Interviewer: The target is the mRNA interferase HigB from Acidithiobacillus: MRVIAVSMLRDFWKLHPSAELPLRAWYGEVVNATWTQPADIKAQYPSAGVLKNRRVVFNIKGNDYRLIVAVSYKLQIIYVKFAGTHKDYDAVDADTVDIS

The starting antibody Fv is: VH: EVQLVQSGAEVKKPGESLKISCKGSGYTSTVFNIGWVRQMPGKGLEWMGIIIAVDGYTRYSPSFQGQVTISADKSITTAYLQWSSLKASDTAMYYCARVITREGVLLDYWGQGTLVTVSS VL: DIVMTQTPLSSPVTLGQPASISCRSSQSLVGSSGTTYLSWLQQRPGQPPRLLIYKASTRASGVPDRFSGSGAGTDFTLKISRVEAEDVGVYYCMQGLDGHVTFGGGTKVEIK

Here is the predicted structure of the unmutated complex.
């Protein structure tokens, strides 16, 4: 699948250097993935949460960071909507947040 | 089950080149991240660096930056550690380990080691 | 670099008695969610290292329950409740906080 926009991941790990290796690994797995339904994501990422509005939340580096994306299964595109600490995530509406 | 099998022991002279390998098996298709660890005779463990094989991203420990090259071929699930010019001080056991990054950095499976001996 | 300091360097132990190994980091190993990125490795004589404990206190698969890890922040302990002959070897703490791994100097456990 394609990831839009990778720059949001880079901007995030500039502020949180410990997220860089986990996010590079996540990015690499996603660009080689062909997920067609939420169950495919849950199979590869059991701790991921399926949200409303075609969104998925990933746990990055255990529970330290949250990554929210919107998924187009038809287009094979992942849209980055939010990256933050666990505390930042608690302060946003995961179904609607968009910091892109 | 995940297994890491390293290439056999090497006896070399100073100035020679060397490339050793770490072949993984039992992987699901896309997760192949390998760290390299040096253990000098009678000494502790030293982190050398990591490769994220899916995109070829490498990060070296400062002590090893410019001293070795870490590479991978994900089509055969193999990582490599390479010297262009060996020194006697490179005599050591070299381990590869699988790196899991979702829990910080975790080294959950280790290869059997490759003994490299560099003698004048 | 995060410096990992282990004590003691050597721990001779009578069979069936407890052993305790300390590890101190130069910086906190606690992430933003409270997770501690500290691991313990066992290296038996002539063998590669083996993961024993991760996240300070979680035993890896197949590790006997006589091994336990504790601590938070910068001070960590590995305990073996009753040392067996197969527990002889060198034990290392390891931090994996930021992708630049560092190891403790190791603690040799041996039967006296």
């Amino acid at each position: 699948m394609r990831v839009i926009a990778v720059s949001m991941l880079r901007d995030f790990w500039k502020l949180h250097p410990s997220a860089e290796l986990p996010l590079r690994a996540w990015y690499g797995e996603v660009v080689n993935a062909t997920w067609t339904q939420p169950a495919d994501i849950k199979a590869q990422y059991p701790s991921a949460g399926v949200l409303k509005n075609r969104r998925v939340v990933f746990n990055i580096k255990g529970n330290d960071y949250r990554l929210i994306v919107a998924v187009s299964y038809k287009l094979q595109i992942i849209y980055v909507k939010f990256a933050g600490t666990h505390k930042d995530y608690d302060a946003v509406d995961a179904d609607t947040v968009d910091i892109s | 089950e995940v297994q890491l099998v390293q290439s056999g022991a090497e006896v070399k002279k100073p100035g020679e080149s060397l490339k050793i390998s770490c072949k993984g098996s039992g992987y699901t298709s896309t997760v192949f991240n390998i760290g390299w660890v040096r253990q000098m005779p009678g000494k502790g463990l030293e982190w050398m660096g990591i490769i994220i094989a899916v995109d070829g991203y490498t990060r070296y420990s400062p002590s090893f930056q410019g001293q070795v090259t870490i590479s991978a071929d994900k089509s055969i699930t193999t990582a490599y550690l390479q010297w262009s010019s060996l020194k006697a001080s490179d005599t050591a056991m070299y381990y590869c380990a699988r790196v899991i990054t979702r829990e910080g950095v975790l080294l959950d499976y280790w290869g059997q080691g490759t003994l490299v001996t560099v003698s004048s | 670099d995060i410096v990992m300091t282990q004590t003691p360097l050597s721990s001779p132990v009578t069979l069936g008695q407890p052993a305790s190994i300390s590890c101190r980091s130069s910086q906190s190993l606690v992430g933003s969610s409270g997770t501690t990125y500290l691991s313990w490795l066992q290296q038996r004589p002539g063998q590669p290292p083996r993961l024993l404990i991760y996240k300070a206190s979680t035993r890896a698969s197949g590790v006997p329950d006589r091994f336990s890890g504790s601590g938070a922040g910068t001070d960590f302990t590995l305990k073996i409740s009753r040392v067996e002959a197969e527990d002889v070897g060198v034990y290392y703490c390891m931090q994996g906080l930021d992708g630049h791994v560092t190891f403790g100097g190791g603690t040799k456990v041996e039967i006296k």

Where does it sit?

Designer: The heavy chain mainly covers a helix bearing HigB's Glu20, Leu21, Arg24 and Glu29, while the light chain meets the loop from Lys61 to Asp64. Antibody residues carry H: or L: and are numbered sequentially along each chain; target residues have no prefix. All structures and binding effects here, however believable, are computed rather than measured.

Interviewer: Call the best design so far the template. What does L:S32E do?

Designer: L:Ser32, in CDR-L1, hydrogen-bonds to the backbone of Asp64. With glutamate, predicted binding is stronger, and this mutant becomes the template. L:Glu32 bonds to Asp64 through its own backbone and lies against Asp64, Tyr65 and Thr85, so its added reach probably helps.

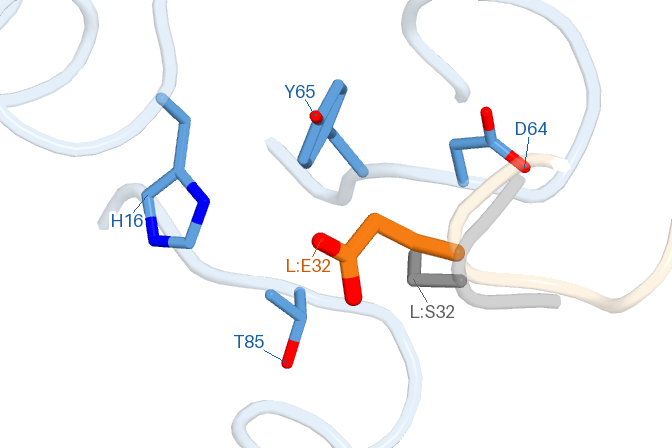
L:S32E beside His16, Asp64, Tyr65 and Thr85, with the old side chain gray, the new one orange and target residues blue. Each close-up shows one of several predicted models, with close polar atoms joined by dashes; the text counts only contacts that most of the models share.

Interviewer: And H:T101H?

Designer: H:Thr101, in CDR-H3, rests on Leu21 and Pro22. Predicted affinity is far lower. The mutant cannot be placed reliably, so crowding of the helix by the larger ring is only a guess.

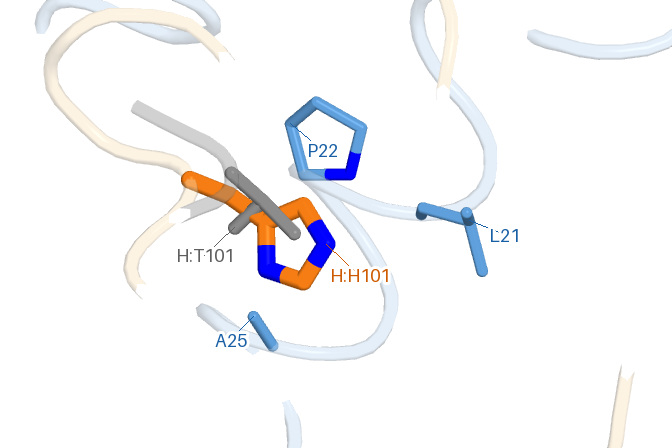
H:T101H near Leu21, Pro22 and Ala25.

Interviewer: What about H:Y57F?

Designer: H:Tyr57, in CDR-H2, leans on Leu21 and Arg24. Predicted binding is essentially unchanged, and the template keeps tyrosine. Phenylalanine touches the same residues, suggesting the hydroxyl adds little.

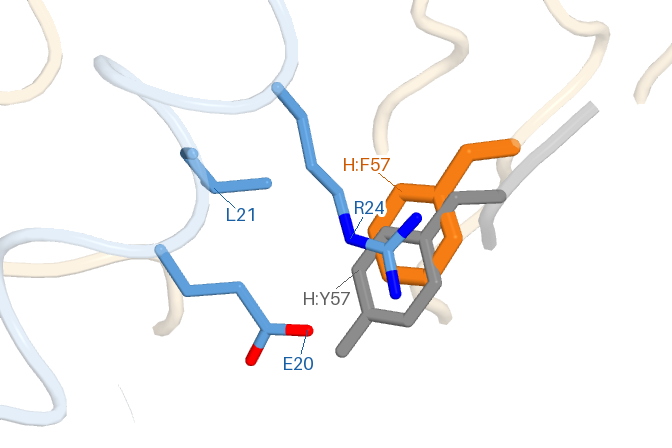
H:Y57F with Glu20, Leu21 and Arg24.

Interviewer: How does H:V31I + L:E32D fare?

Designer: H:Val31, in CDR-H1, touches Glu29, and L:Glu32 spans Asp64, Tyr65 and Thr85. The pair gives weaker predicted binding. Isoleucine still meets Glu29, while aspartate retains only Asp64. The shorter acid may be responsible, though neither substitution is tested alone.

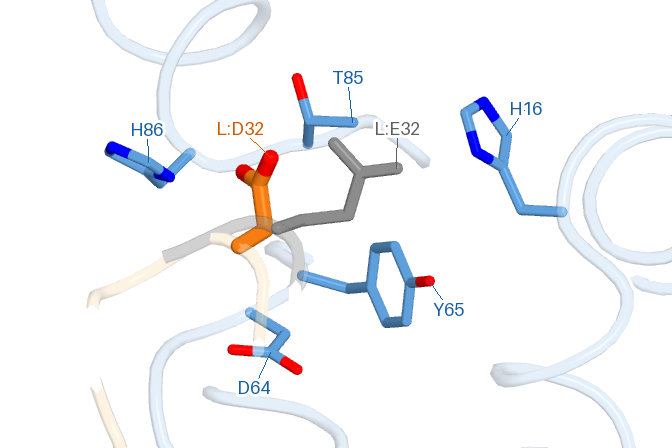
L:E32D among His16, Asp64, Tyr65, Thr85 and His86.

Interviewer: And H:Y57L + L:E32S?

Designer: This replaces the ring on Leu21 and Arg24, along with the glutamate reaching Tyr65 and Thr85. Predicted affinity is much lower, and there is no dependable structure to inspect. Serine already trails glutamate at this position, but leucine's share of the loss is uncertain.

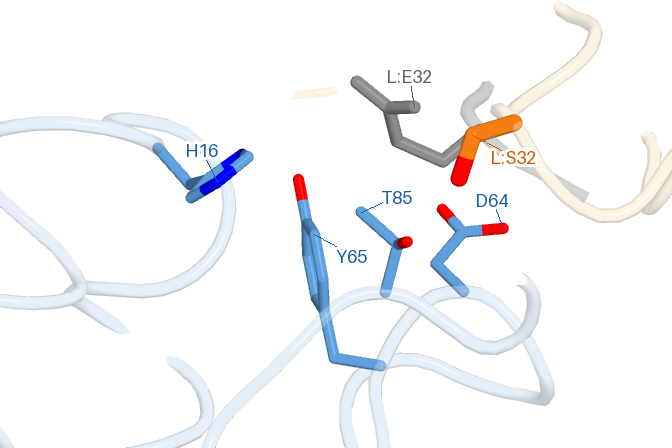
L:E32S near His16, Asp64, Tyr65 and Thr85.

Interviewer: What happens with L:E32A alone?

Designer: It trims away the side chain lying on Asp64, Tyr65 and Thr85, and predicted binding is weaker. Alanine touches just Asp64, without the backbone hydrogen bond, which again suggests that reach matters.

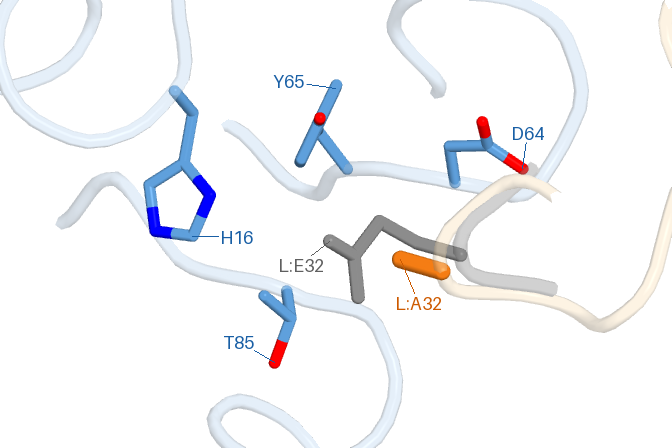
L:E32A beside His16, Asp64, Tyr65 and Thr85.

Interviewer: What about L:T36S?

Designer: L:Thr36, in CDR-L1, has no consistent contact with HigB. The mutant has higher predicted affinity, so serine joins L:Glu32 in the template. It has no consistent contact either, leaving the gain unexplained, though an effect on loop shape is conceivable.

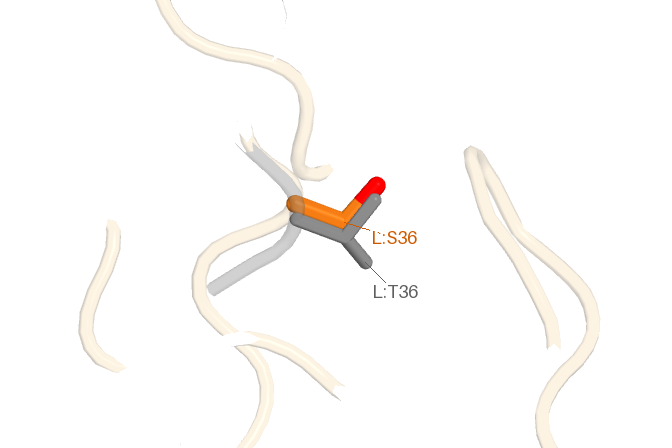
L:T36S, with no target residue near enough to be drawn.

Interviewer: And L:G99E?

Designer: L:Gly99, in CDR-L3, only grazes Leu21. Here predicted binding is weaker. The glutamate lands near Glu20, H:Arg59 loses its salt bridge to that residue, and both H:Arg59 and H:Tyr57 come off Leu21. Repulsion between the acids seems to outweigh new heavy-chain contacts with Glu20, Ala25 and Gly28.

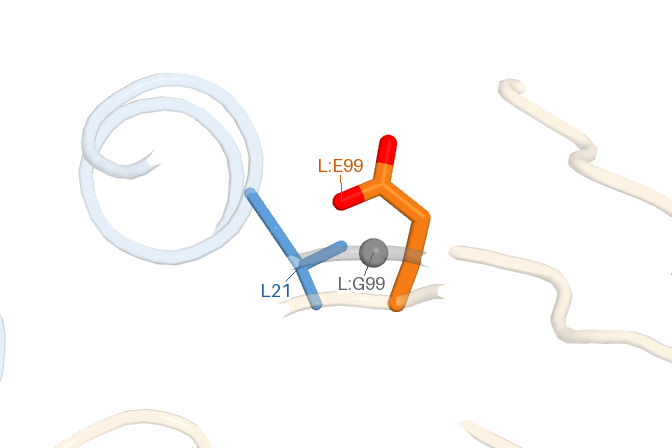
L:G99E next to Leu21.

Interviewer: What does H:R102K do?

Designer: In the template, H:Arg102 of CDR-H3 forms a salt bridge with Glu29, bonds to the Gln44 backbone, touches Tyr45 and pairs backbone to backbone with Gly62. Predicted affinity is about level, so arginine stays. Lysine keeps only the Gly62 bond, suggesting that arginine's side-chain contacts bring little net benefit.

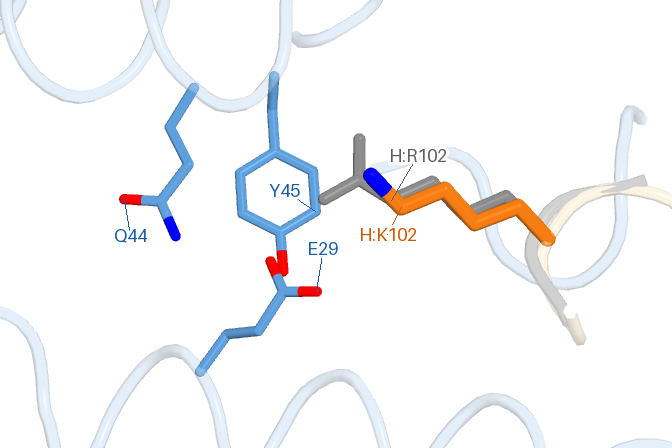
H:R102K with Glu29, Gln44 and Tyr45.

Interviewer: How about L:E32W?

Designer: L:Glu32 lies on Asp64, Tyr65 and Thr85, and in this template its backbone bonds to His86 as well as Asp64. Tryptophan makes predicted binding far weaker. It keeps that packing and the His86 bond, reaches His16 and hydrogen-bonds to Tyr65, but loses the bond to Asp64. The contacts hardly explain so large a drop; perhaps a bulky, neutral ring suits this spot less than a flexible acid.

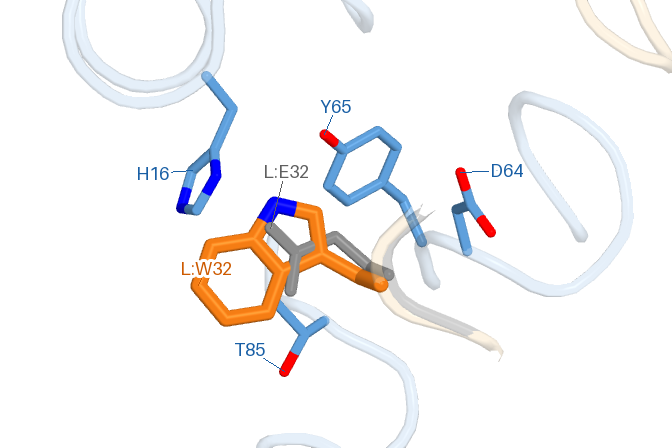
L:E32W among His16, Asp64, Tyr65 and Thr85.

Interviewer: And next door, L:S33I?

Designer: L:Ser33 touches Asn63 and Asp64, bonding to the latter through both backbone and hydroxyl. Predicted affinity is lower. Isoleucine meets Asn63 and His86 but gives up Asp64, while H:Ile52 leaves Leu21 and L:Glu32 loses its His86 bond. Depriving Asp64 of a polar partner is the likely cost.

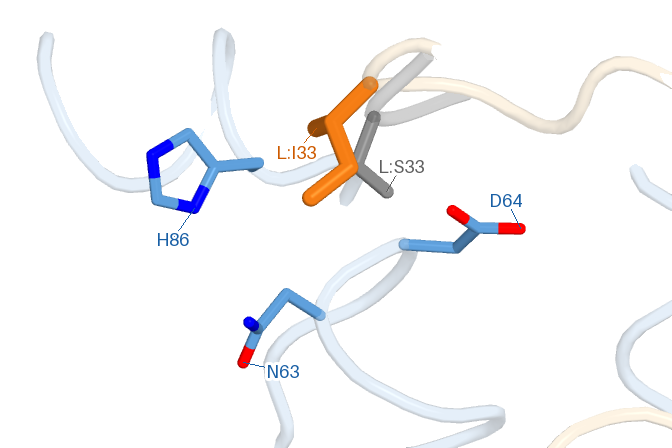
L:S33I beside Asn63, Asp64 and His86.

Interviewer: What comes of H:Y57W + L:Y37K?

Designer: H:Tyr57 covers Leu21 and Arg24, and L:Tyr37, in CDR-L1, sits against Lys61 and Asp64, bonding to the former's backbone and the latter's side chain. Predicted binding is much weaker. Tryptophan trades Leu21 for Glu20; lysine makes a salt bridge with Asp64 and still touches Lys61, but without the hydrogen bond. H:Arg59 also loses Leu21, and L:Glu32 its His86 bond. Either substitution could be to blame, and the new salt bridge does not rescue the pair.

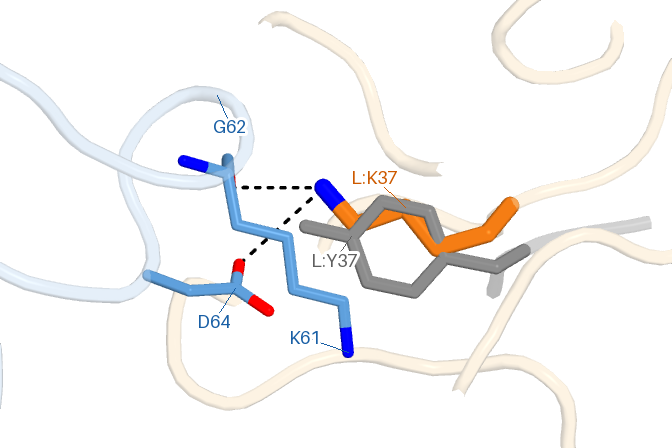
L:Y37K near Lys61, Gly62 and Asp64.

Interviewer: And L:G31K?

Designer: L:Gly31, in CDR-L1, just brushes Asp64. With lysine, predicted affinity is lower. The new side chain meets Ser18, and L:Asp98 gains contacts with Pro17 and the Ser18 backbone, but L:Glu32 loses its backbone bond to Asp64. Glycine may allow the loop shape that supports that bond.

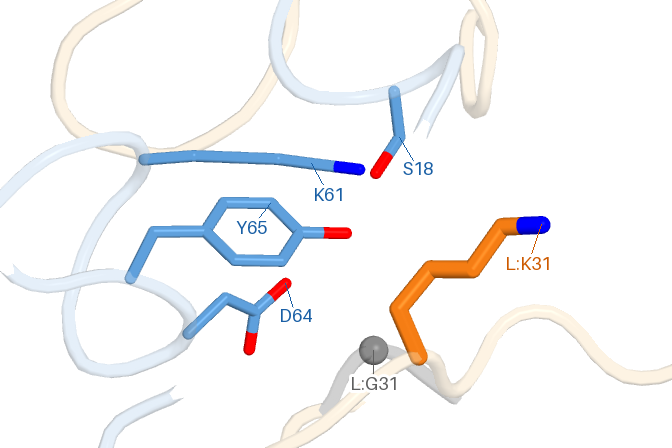
L:G31K with Ser18, Lys61, Asp64 and Tyr65.

Interviewer: What about H:N33F + L:V101I?

Designer: H:Asn33, in CDR-H1, scarcely reaches Ala25, and L:Val101, in CDR-L3, has no lasting target contact. Predicted binding is far stronger, and both substitutions enter the template. Phenylalanine settles onto Leu21 and Ala25, while isoleucine stays off the target. H:Val31 gains Gly28 and L:Asp98 bonds to the Ser18 backbone, although H:Ile52 and H:Tyr57 leave Leu21 and H:Asp55 loses a salt bridge with Arg24. Burying the helix's hydrophobic face is a plausible reason, but the two substitutions' effects cannot be separated.

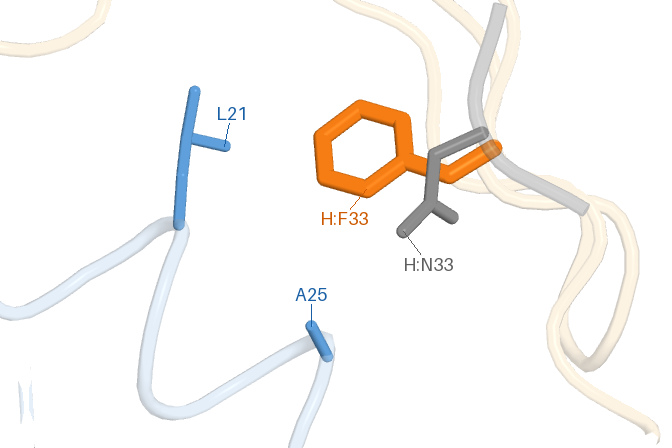
H:N33F beside Leu21 and Ala25.

Interviewer: And L:S33R?

Designer: L:Ser33 still touches Asn63 and hydrogen-bonds to Asp64. Predicted affinity hardly moves, so serine stays. Arginine keeps Asn63 and the backbone bond to Asp64, and it touches and bonds to His86. However, it approaches the positive Arg66, and L:Leu97 loses its backbone bond to Lys61. These gains and losses may cancel.

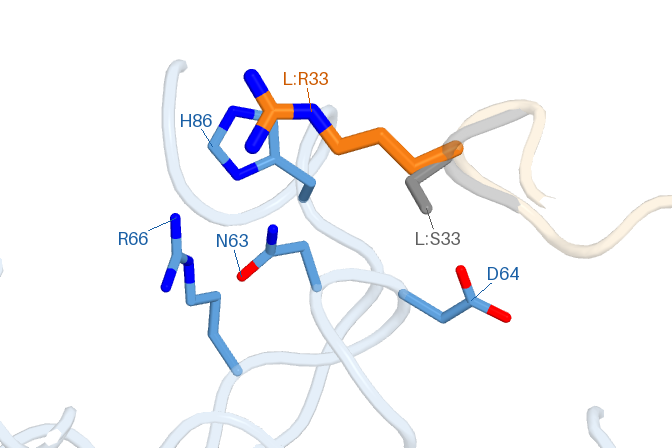
L:S33R among Asn63, Asp64, Arg66 and His86.

Interviewer: Which design comes out best overall?

Designer: The one carrying H:N33F + L:S32E + L:T36S + L:V101I, with far stronger predicted binding than the start: VH: EVQLVQSGAEVKKPGESLKISCKGSGYTSTVFFIGWVRQMPGKGLEWMGIIIAVDGYTRYSPSFQGQVTISADKSITTAYLQWSSLKASDTAMYYCARVITREGVLLDYWGQGTLVTVSS VL: DIVMTQTPLSSPVTLGQPASISCRSSQSLVGESGTSYLSWLQQRPGQPPRLLIYKASTRASGVPDRFSGSGAGTDFTLKISRVEAEDVGVYYCMQGLDGHITFGGGTKVEIK

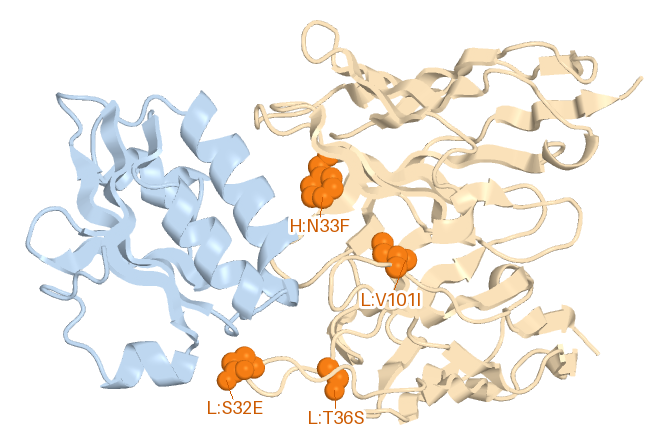
The final complex, with HigB pale blue, the antibody pale orange and side chains that differ from the start as orange spheres.

Interviewer: So what does this target want from a binder?

Designer: On the helix, the predictions favor hydrophobic cover for Leu21 and Ala25, supplied by H:Phe33 in a design that also carries L:Ile101. They favor compact H:Thr101 beside Pro22, and accept tyrosine or phenylalanine at H:57 against Arg24. H:Arg59 pairs with Glu20, while H:102 can be arginine or lysine, its backbone bonding to Gly62 either way.

Around Asp64, they favor a polar network: L:Glu32 reaching Tyr65 and Thr85, a hydrogen-bonding side chain at L:33, and L:Tyr37 linking Lys61 and Asp64, with small L:Gly31 and L:Ser36 nearby. They argue against an acid at L:99 near Glu20, histidine at H:101, lysine at L:31, isoleucine at L:33, and either short side chains or tryptophan at L:32.